# Mutating a minibinder against an archaeal cofactor biosynthesis protein

A surface made of glycine-rich loops and helix ends is awkward to grip. It offers few large hydrophobic side chains, and a binder that covers its polar groups must make up for the water it displaces. This was the problem posed by the target, a dinitrogenase iron-molybdenum cofactor biosynthesis domain-containing protein from Thermococci.

Target sequence: MRFIIATRKGGLDDFVTQSFGRASTFTIVDVDENGNIINVQVVQNPAYTAPKGAGIQAAQLCINEGVDIVIAGQFGPNSSQVLQAAGIKFVSAPPTMTVEQAVQAYLRGELTQPILGAEGGGRGRGKGMGRGMGRRHGVNDW

Starting minibinder, 93 residues: SHELMKLYEKVQASGEFDEDFKELLKLVVESVAEENGLENAEKYVKKLIKLFKKAEKGEAGEAFDKMFDIYEKLEPYMTGEQRRIMGYMLFNF

Backbone model:
């Protein structure tokens, strides 16, 4: 099972970052059938320097790396759509968790997919924003 | 304030800004004006415009990191729904 975790410097002791698409690094963690961490590698996120479209680029990196699960603080709608279409699970974790803690929490079933747009359209926003913005995309944990 | 609205209108009329960024900026102005933080709104709007221009010039990583910091500081001026929408837009860049 292959995890990718949004990180700043990377490694098991680094913390989960808020942005999936704009993480400065990704930490890739391979876990065996018994839940043991068997490999850790840190890769630079090429999307970090992109002027726009970082979420799509980061999601494509996850596809190319053969990732099964993504962990970050927040996901945008475009990255969520790409990850979901590829059959890649994505879950939110708080920035107080290290990479290792987030992987173990997922394996214990303590992290859930983001609930996106659970309170969507009809909340009386009245702005130029669509009422169903959050509902049209994947799950998000806000 | 008059200076905030003048700056805002100049940005909205410009063809040089990304349409998604114009919508983000509109949300910030509307949220802060409703909560009467106009001088604070002006400084955040100026910072966001400068940071977005830096992102387009190839400094995107650091520029967006600072925009995420501003996003967190805007919480007192936004309802939970407005902050959710802003986050959804900002994290989509």
């Amino acid at each position: 099972m292959r995890f990718i975790i949004a990180t700043r410097k990377g490694g098991l002791d680094d913390f989960v970052t808020q942005s999936f698409g704009r993480a400065s690094t990704f930490t890739i963690v391979d876990v065996d059938e018994n839940g043991n961490i068997i490999n850790v590698q840190v890769v630079q996120n090429p999307a970090y320097t992109a002027p726009k479209g970082a979420g799509i680029q980061a999601a494509q990196l996850c596809i190319n790396e053969g990732v099964d699960i993504v962990i970050a603080g927040q996901f945008g709608p475009n990255s969520s759509q790409v990850l979901q279409a590829a059959g890649i699970k994505f879950v939110s974790a708080p920035p107080t968790m290290t990479v290792e803690q987030a992987v173990q929490a997922y394996l214990r079933g303590e992290l859930t997919q983001p609930i996106l747009g659970a309170e969507g359209g009809g909340r009386g926003r009245g702005k130029g924003m669509g009422r169903g913005m959050g509902r049209r995309h994947g799950v998000n944990d806000w | 304030s008059h200076e905030l609205m003048k700056l805002y209108e100049k940005v909205q009329a410009s063809g040089e800004f990304d349409e998604d960024f114009k919508e983000l900026l509109k949300l910030v102005v509307e949220s802060v004006a409703e909560e009467n933080g106009l001088e604070n709104a002006e400084k955040y709007v100026k910072k966001l415009i400068k940071l977005f221009k830096k992102a387009e010039k190839g400094e995107a990583g650091e520029a967006f990191d600072k925009m995420f910091d501003i996003y967190e500081k805007l919480e007192p001026y936004m309802t939970g729904e407005q902050r959710r929408i802003m986050g959804y837009m900002l994290f989509n860049f």

All structures and binding changes described here were computed, not measured. Each step mutated the baseline, meaning the best design up to that point, and was compared with it.

## Step 1: R84E

In simulations of the complex, the R84E variant bound about as favorably as the baseline. The arginine, in binder helix 5, had only grazed target G117, whereas the glutamate lay against target L116 in a shifted pose. Charge at this position seemed to matter little, and the baseline stayed.

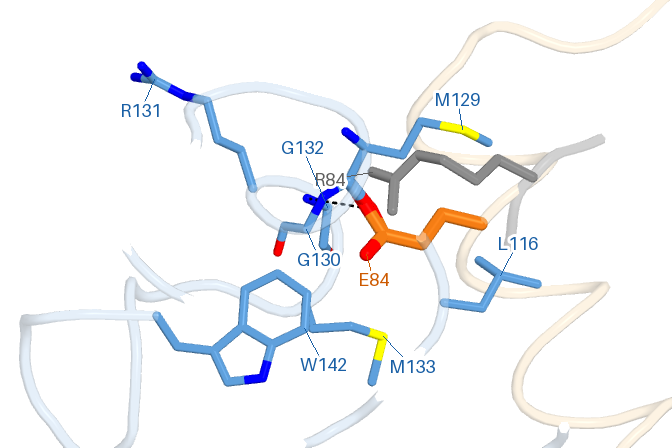
R84E near target L116, R131 and W142, with the old side chain in gray, the new one in orange and target residues in blue. In every panel, a dashed line is a polar contact in that particular model; the text follows the consensus of the predictions, so the two can differ.

## Step 2: E81S

The model estimated that E81S diminished binding. Binder E81, also in helix 5, had no consistent partner on the target, yet the serine variant could not be placed reliably. The contacts did not explain the loss, and the mutation was dropped.

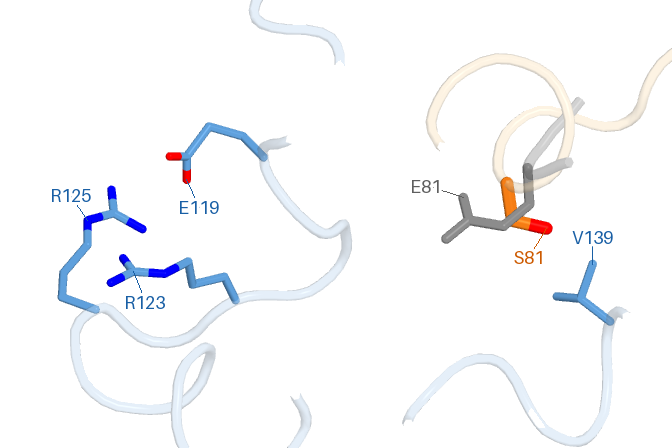
E81S with target E119, R123 and R125.

## Step 3: Y88H and F93W

Here Y88H and F93W together lowered predicted binding. Binder Y88 in helix 5 had rested on target P77 and L116, while the backbone of the binder's last residue, F93, hydrogen-bonded to target R22 and G53. The variant's pose was uncertain. Either the smaller ring at 88 or the bulkier one at 93 could have been responsible, and neither was kept.

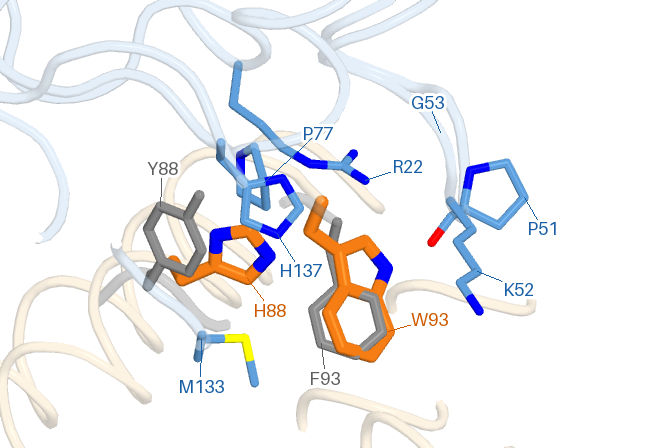
Y88H and F93W laid onto the earlier pose, with target R22, K52, G53 and P77.

## Step 4: F91L

F91L seemed to hurt modelled binding badly and was discarded. The phenylalanine in helix 5 had fitted against target Q18, S19 and Q74, and with leucine no dependable complex emerged. A branched side chain probably could not replace the broad, flat face of the ring, despite being hydrophobic too.

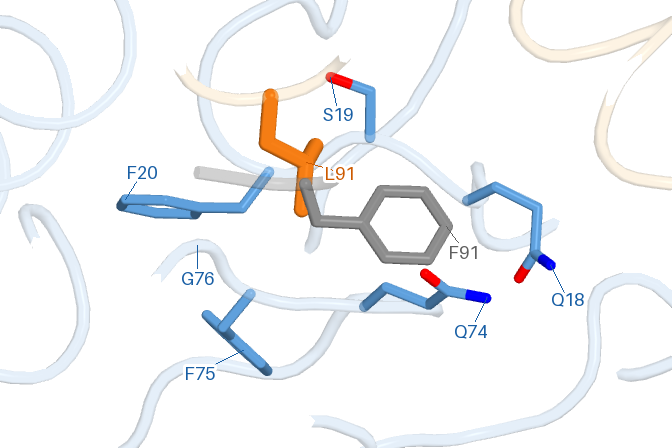
F91L with target Q18, S19 and Q74.

## Step 5: F91Y

The computed outcome for F91Y, relative to the baseline, was a loss. Tyrosine retained the ring that had met target Q18, S19 and Q74, but the binder's placement became unclear. The added hydroxyl may have lacked room or a hydrogen-bond partner, and phenylalanine stayed.

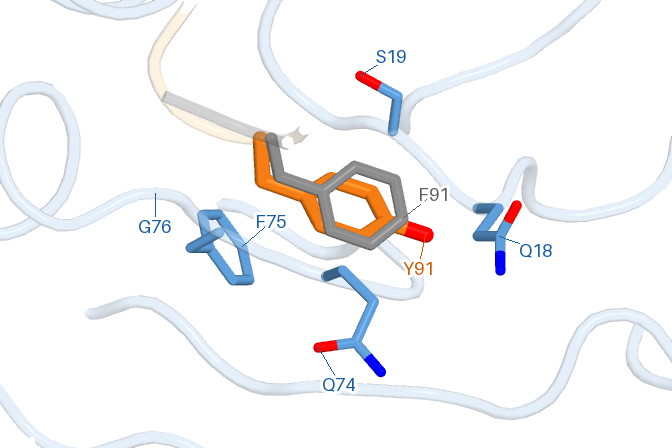
F91Y laid onto the earlier pose, with target Q18, S19, Q74 and F75.

## Step 6: E81D

E81D was predicted to reduce affinity and was not kept. There had been no stable target contact to lose, and the variant gave no trustworthy pose, so preserving the charge was not enough. Aspartate and serine both favor helices less than glutamate does, though that explanation remained a guess.

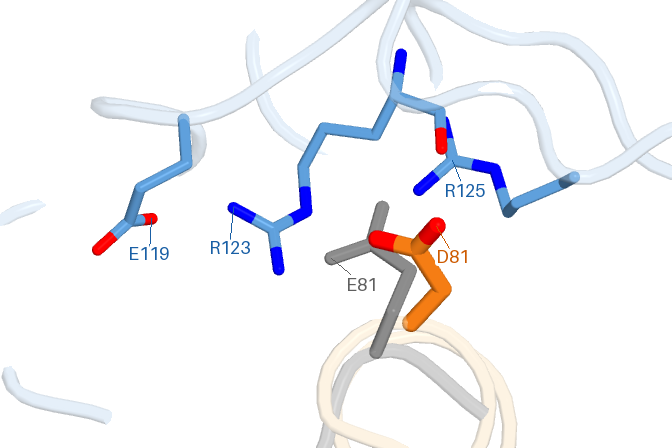
E81D laid onto the earlier pose, with target E119, R123 and R125.

## Step 7: F93G

In simulations, the F93G variant bound far less favorably than the baseline. Binder F93 had bonded to target R22 and G53 through its backbone, which glycine also has, yet the pose became unreliable. The side chain may have helped hold the chain end in position, and it was retained.

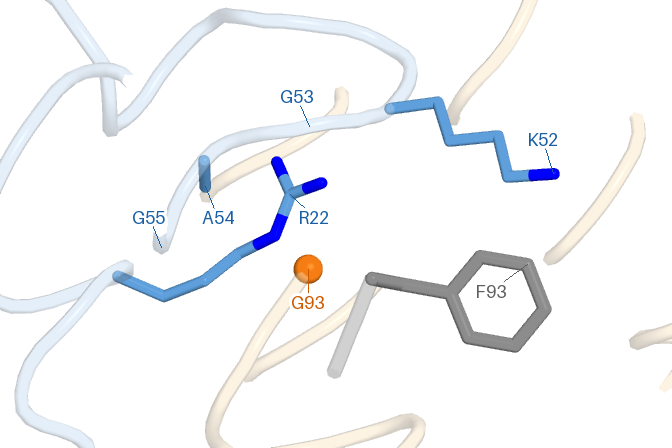
F93G laid onto the earlier pose, with target R22, K52 and G53.

## Step 8: N92D

The model estimated that N92D boosted binding, and this variant became the baseline. The asparagine, at the end of helix 5, had touched target P77 and N78 and hydrogen-bonded to the N78 backbone. Aspartate kept those contacts, reached target G76, and added hydrogen bonds to the backbone and side chain of target S79.

Target P77 to S79 began a helix. The first turn of a helix has unpaired backbone NH groups and a partial positive charge, so a carboxylate plausibly suited it better than a neutral amide. The pose also shifted: binder Y88 gained hydrogen bonds to the backbone of target I115 and G117, while binder E72 lost its bond to target Q18.

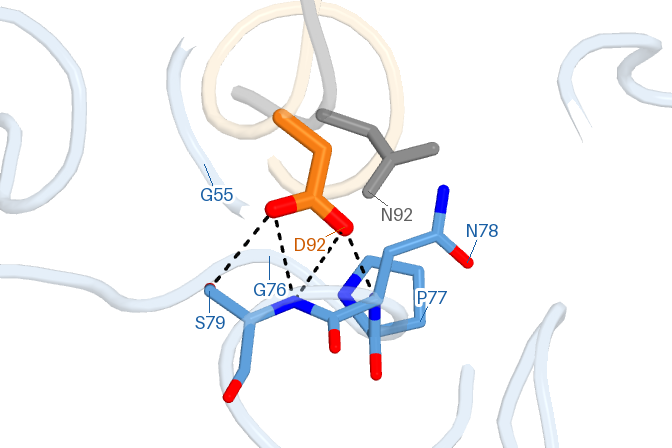
N92D with target G76, P77, N78 and S79.

## Step 9: F93E

Here F93E sharply lowered predicted binding and was rejected. In the new baseline, binder F93 leaned on target K52 as well as making its backbone bonds. Glutamate might have paired with that lysine, but no convincing pose formed. Together with F93G, this suggested a need for nonpolar bulk.

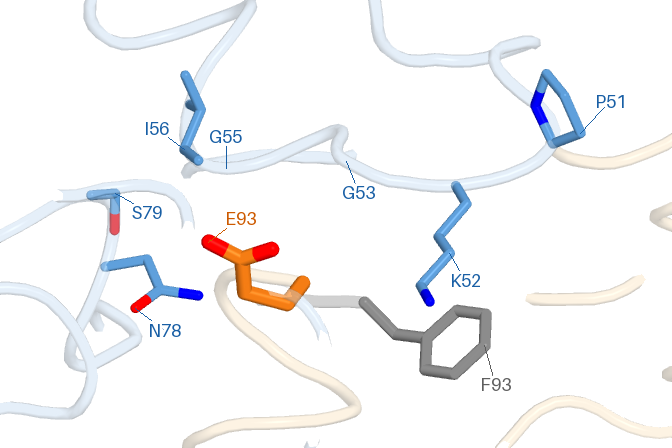
F93E laid onto the earlier pose, with target P51, K52 and G53.

## Step 10: E81K

E81K seemed to hurt computed binding, so glutamate stayed. Binder E81 still had no regular target contact, and the lysine variant's placement was uncertain. Because lysine is comfortable in helices, helix preference alone could not account for all the losses at this position.

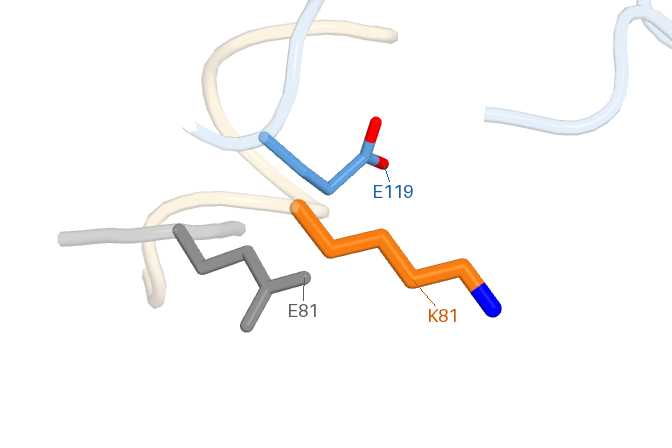
E81K laid onto the earlier pose, with target E119.

## Step 11: D92Q

The predicted outcome for D92Q was a large loss. The aspartate had hydrogen-bonded to target N78 and S79, whereas glutamine left the complex poorly defined. A longer, neutral side chain probably could not cap the target helix in the same way, and D92 was retained.

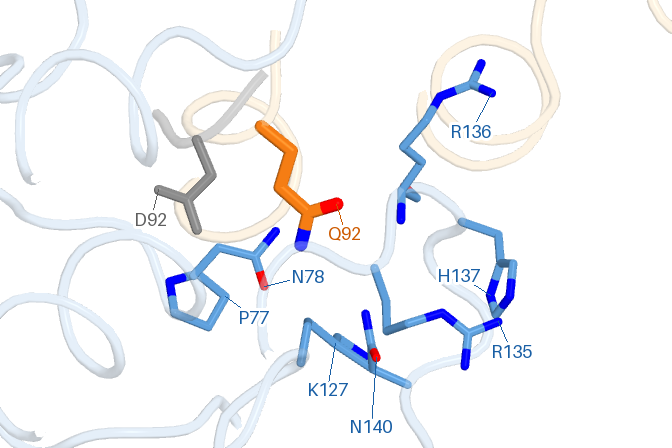
D92Q with target P77, N78 and R135.

## Step 12: D20L

D20L was predicted to enhance affinity greatly and was carried forward. The aspartate, in binder helix 2, had formed a salt bridge with target K52, while the leucine made no lasting target contact.

The pose shifted, however. Target K52 also lost its salt bridge with binder D18 and paired with binder E16 instead. Binder Q12 gained a hydrogen bond to target N78, and binder V32 met target W142, while binder Y88 let go of target G76 and I115. The benefit was therefore probably indirect, perhaps because leucine steadied helix 2 or changed how the neighboring loop faced the target.

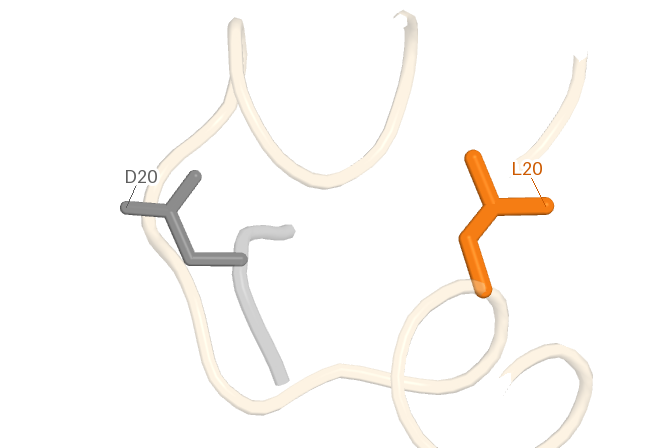
D20L with the old binder laid onto the new pose and no target residue near enough to draw.

## Step 13: Y71Q and D92T

In simulations, the variant carrying Y71Q and D92T bound far less favorably and was set aside. Binder Y71, in helix 4, had only brushed target Q18 and Q74. Binder D92 had bonded to target N78 and S79 and, backbone to backbone, to A54 and G55. The variant had no reliable pose. Losing the carboxylate was the likelier cause, but the two mutations were not tested separately.

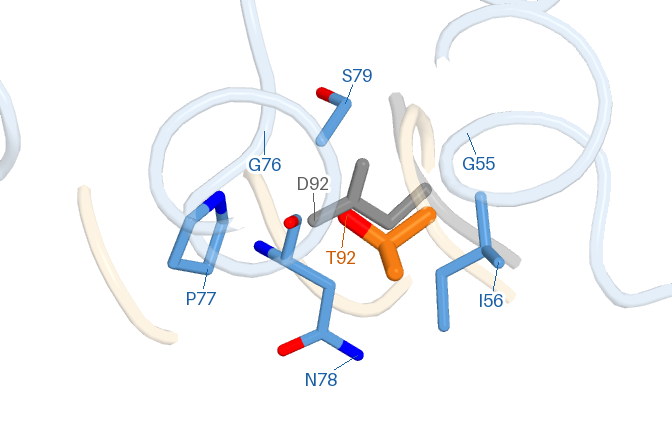
D92T laid onto the earlier pose, with target G55, N78 and S79.

## Step 14: K22Y

The model estimated that K22Y greatly diminished binding, and lysine stayed. Neither residue at this helix 2 position engaged the target steadily. Elsewhere, the backbone of binder G15 bonded to target K52 and binder F17 settled against target P51 and K52, while binder Q12 lost its bond to target N78. These changes did not clearly explain so large a loss.

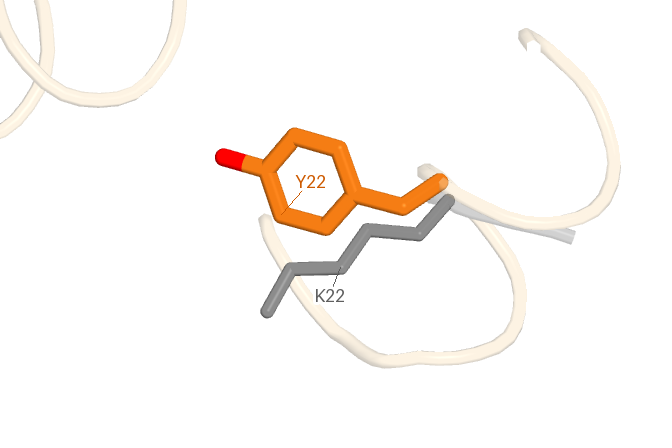
K22Y, with no target residue near enough to draw.

## Step 15: Y88F

Here Y88F lowered predicted binding and was dropped. The tyrosine had covered target P77 and N78, but phenylalanine touched only P77. The hydroxyl may have extended the ring's reach toward the polar N78, even without a hydrogen bond in this baseline.

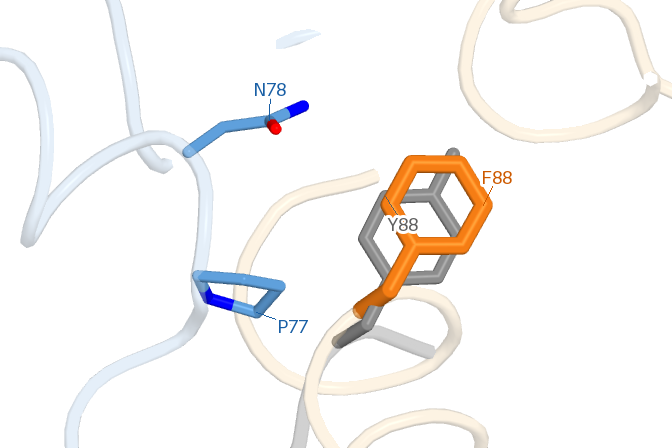
Y88F with target P77 and N78.

## Step 16: E75Q

E75Q seemed not to matter for modelled binding. Neither side chain at this helix 4 position held a target contact, which may be why the charge was dispensable. The pose shifted and binder V32 parted from target W142 at no evident net cost. The baseline was unchanged.

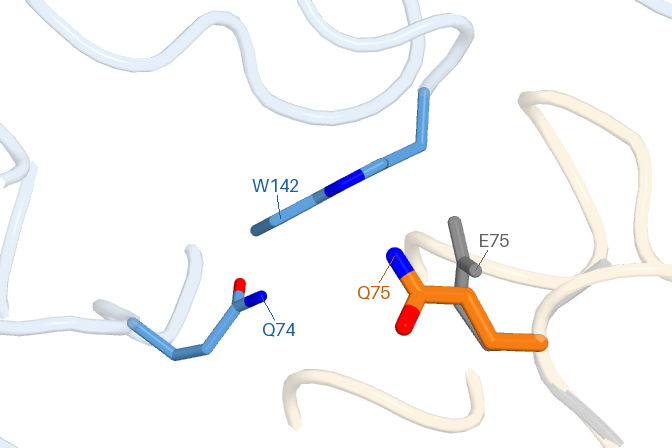
E75Q with the old binder laid onto the new pose, alongside target Q74 and W142.

## Step 17: L74D

The computed outcome for L74D was a heavy loss, so leucine stayed. Binder L74, in helix 4, had nestled against target W142, and the aspartate variant could not be positioned with confidence. A charge here probably spoiled hydrophobic packing, whether against the tryptophan or within the binder itself.

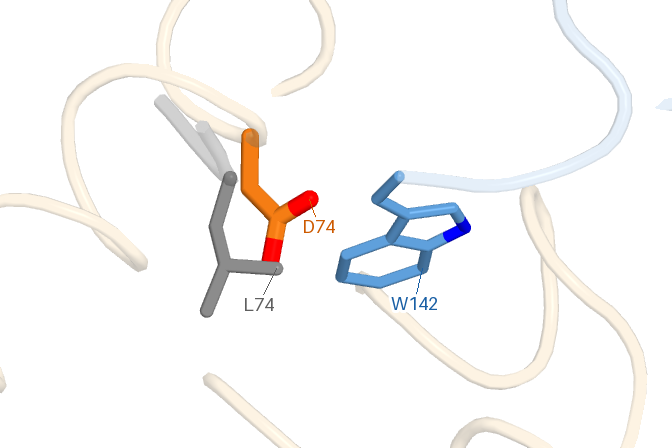
L74D laid onto the earlier pose, with target W142.

## Step 18: R84L and G87S

R84L and G87S together were predicted to enhance affinity, and both entered the baseline. In helix 5, leucine sat against target P77, as arginine had by this stage. Serine lightly touched target G76 and P77, like the glycine before it, and also F75. Binder Q12 gained packing against target N78.

Leucine may have matched the nonpolar proline ring better, and replacing glycine may have stiffened the helix. Neither mutation was tested alone, so the gain could be assigned only to the pair.

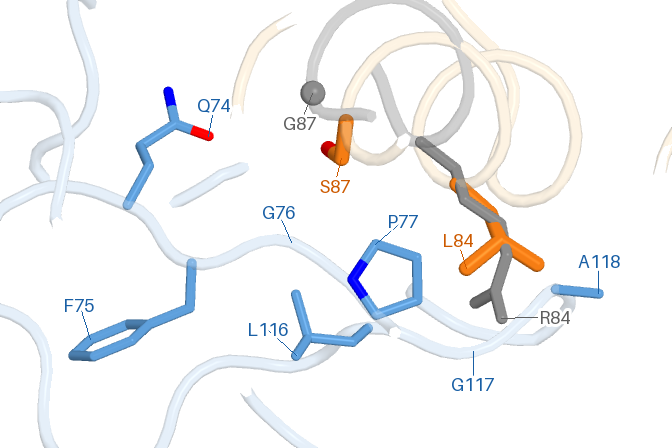
R84L and G87S with target F75, G76, P77 and L116.

## Step 19: D92Q

In simulations on the updated baseline, the D92Q variant again bound far less favorably and was rejected. The aspartate had been bonded to target A54, G55, N78 and S79, and glutamine once more yielded no dependable pose. The intervening gains had apparently not relieved the need for D92.

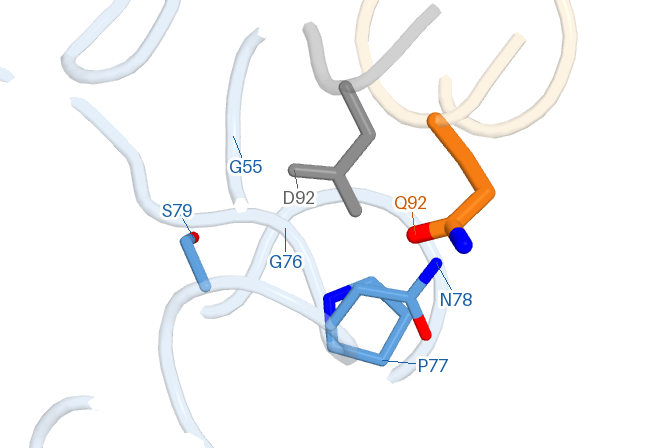
D92Q with target G55, P77, N78 and S79.

## The final design

The best design came from step 18 and carried D20L, R84L, G87S and N92D. It was predicted to bind far better than the starting minibinder, with a confidently modelled interface.

Final sequence: SHELMKLYEKVQASGEFDELFKELLKLVVESVAEENGLENAEKYVKKLIKLFKKAEKGEAGEAFDKMFDIYEKLEPYMTGEQRLIMSYMLFDF

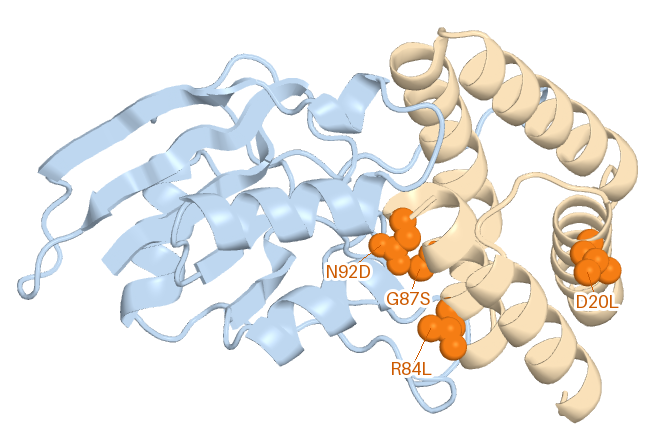
The whole final complex, with the target in pale blue, the binder in pale orange and side chains that differ from the start as orange spheres.

## What the predictions favored for this target

The binder's C-terminal residues formed the heart of the modelled interface. The predictions favored phenylalanine at 91, against target Q18, S19 and Q74, and aspartate at 92, bonded to target N78 and S79 at the start of a helix. At 93 they favored phenylalanine, lying on target K52 with its backbone bonded to target R22, G53 and A54. Around target P77, they preferred tyrosine at binder position 88 and the pairing of leucine at 84 with serine at 87.

Helix 4 broadened the interface through positions that were never varied: binder F64 and F68 met target R22, and binder G61 and D65 bonded to target Y48. Leucine was favored at binder position 20, off the interface, and came with links from binder Q12 to target N78 and from binder E16 to target K52.

The predictions argued against glutamine or asparagine at binder position 92, leucine or tyrosine at 91, glycine or glutamate at 93, removing the hydroxyl at 88, and aspartate in place of L74. They also favored keeping binder K22 and E81, whose replacements lowered predicted binding even though neither had a steady target contact when it was mutated.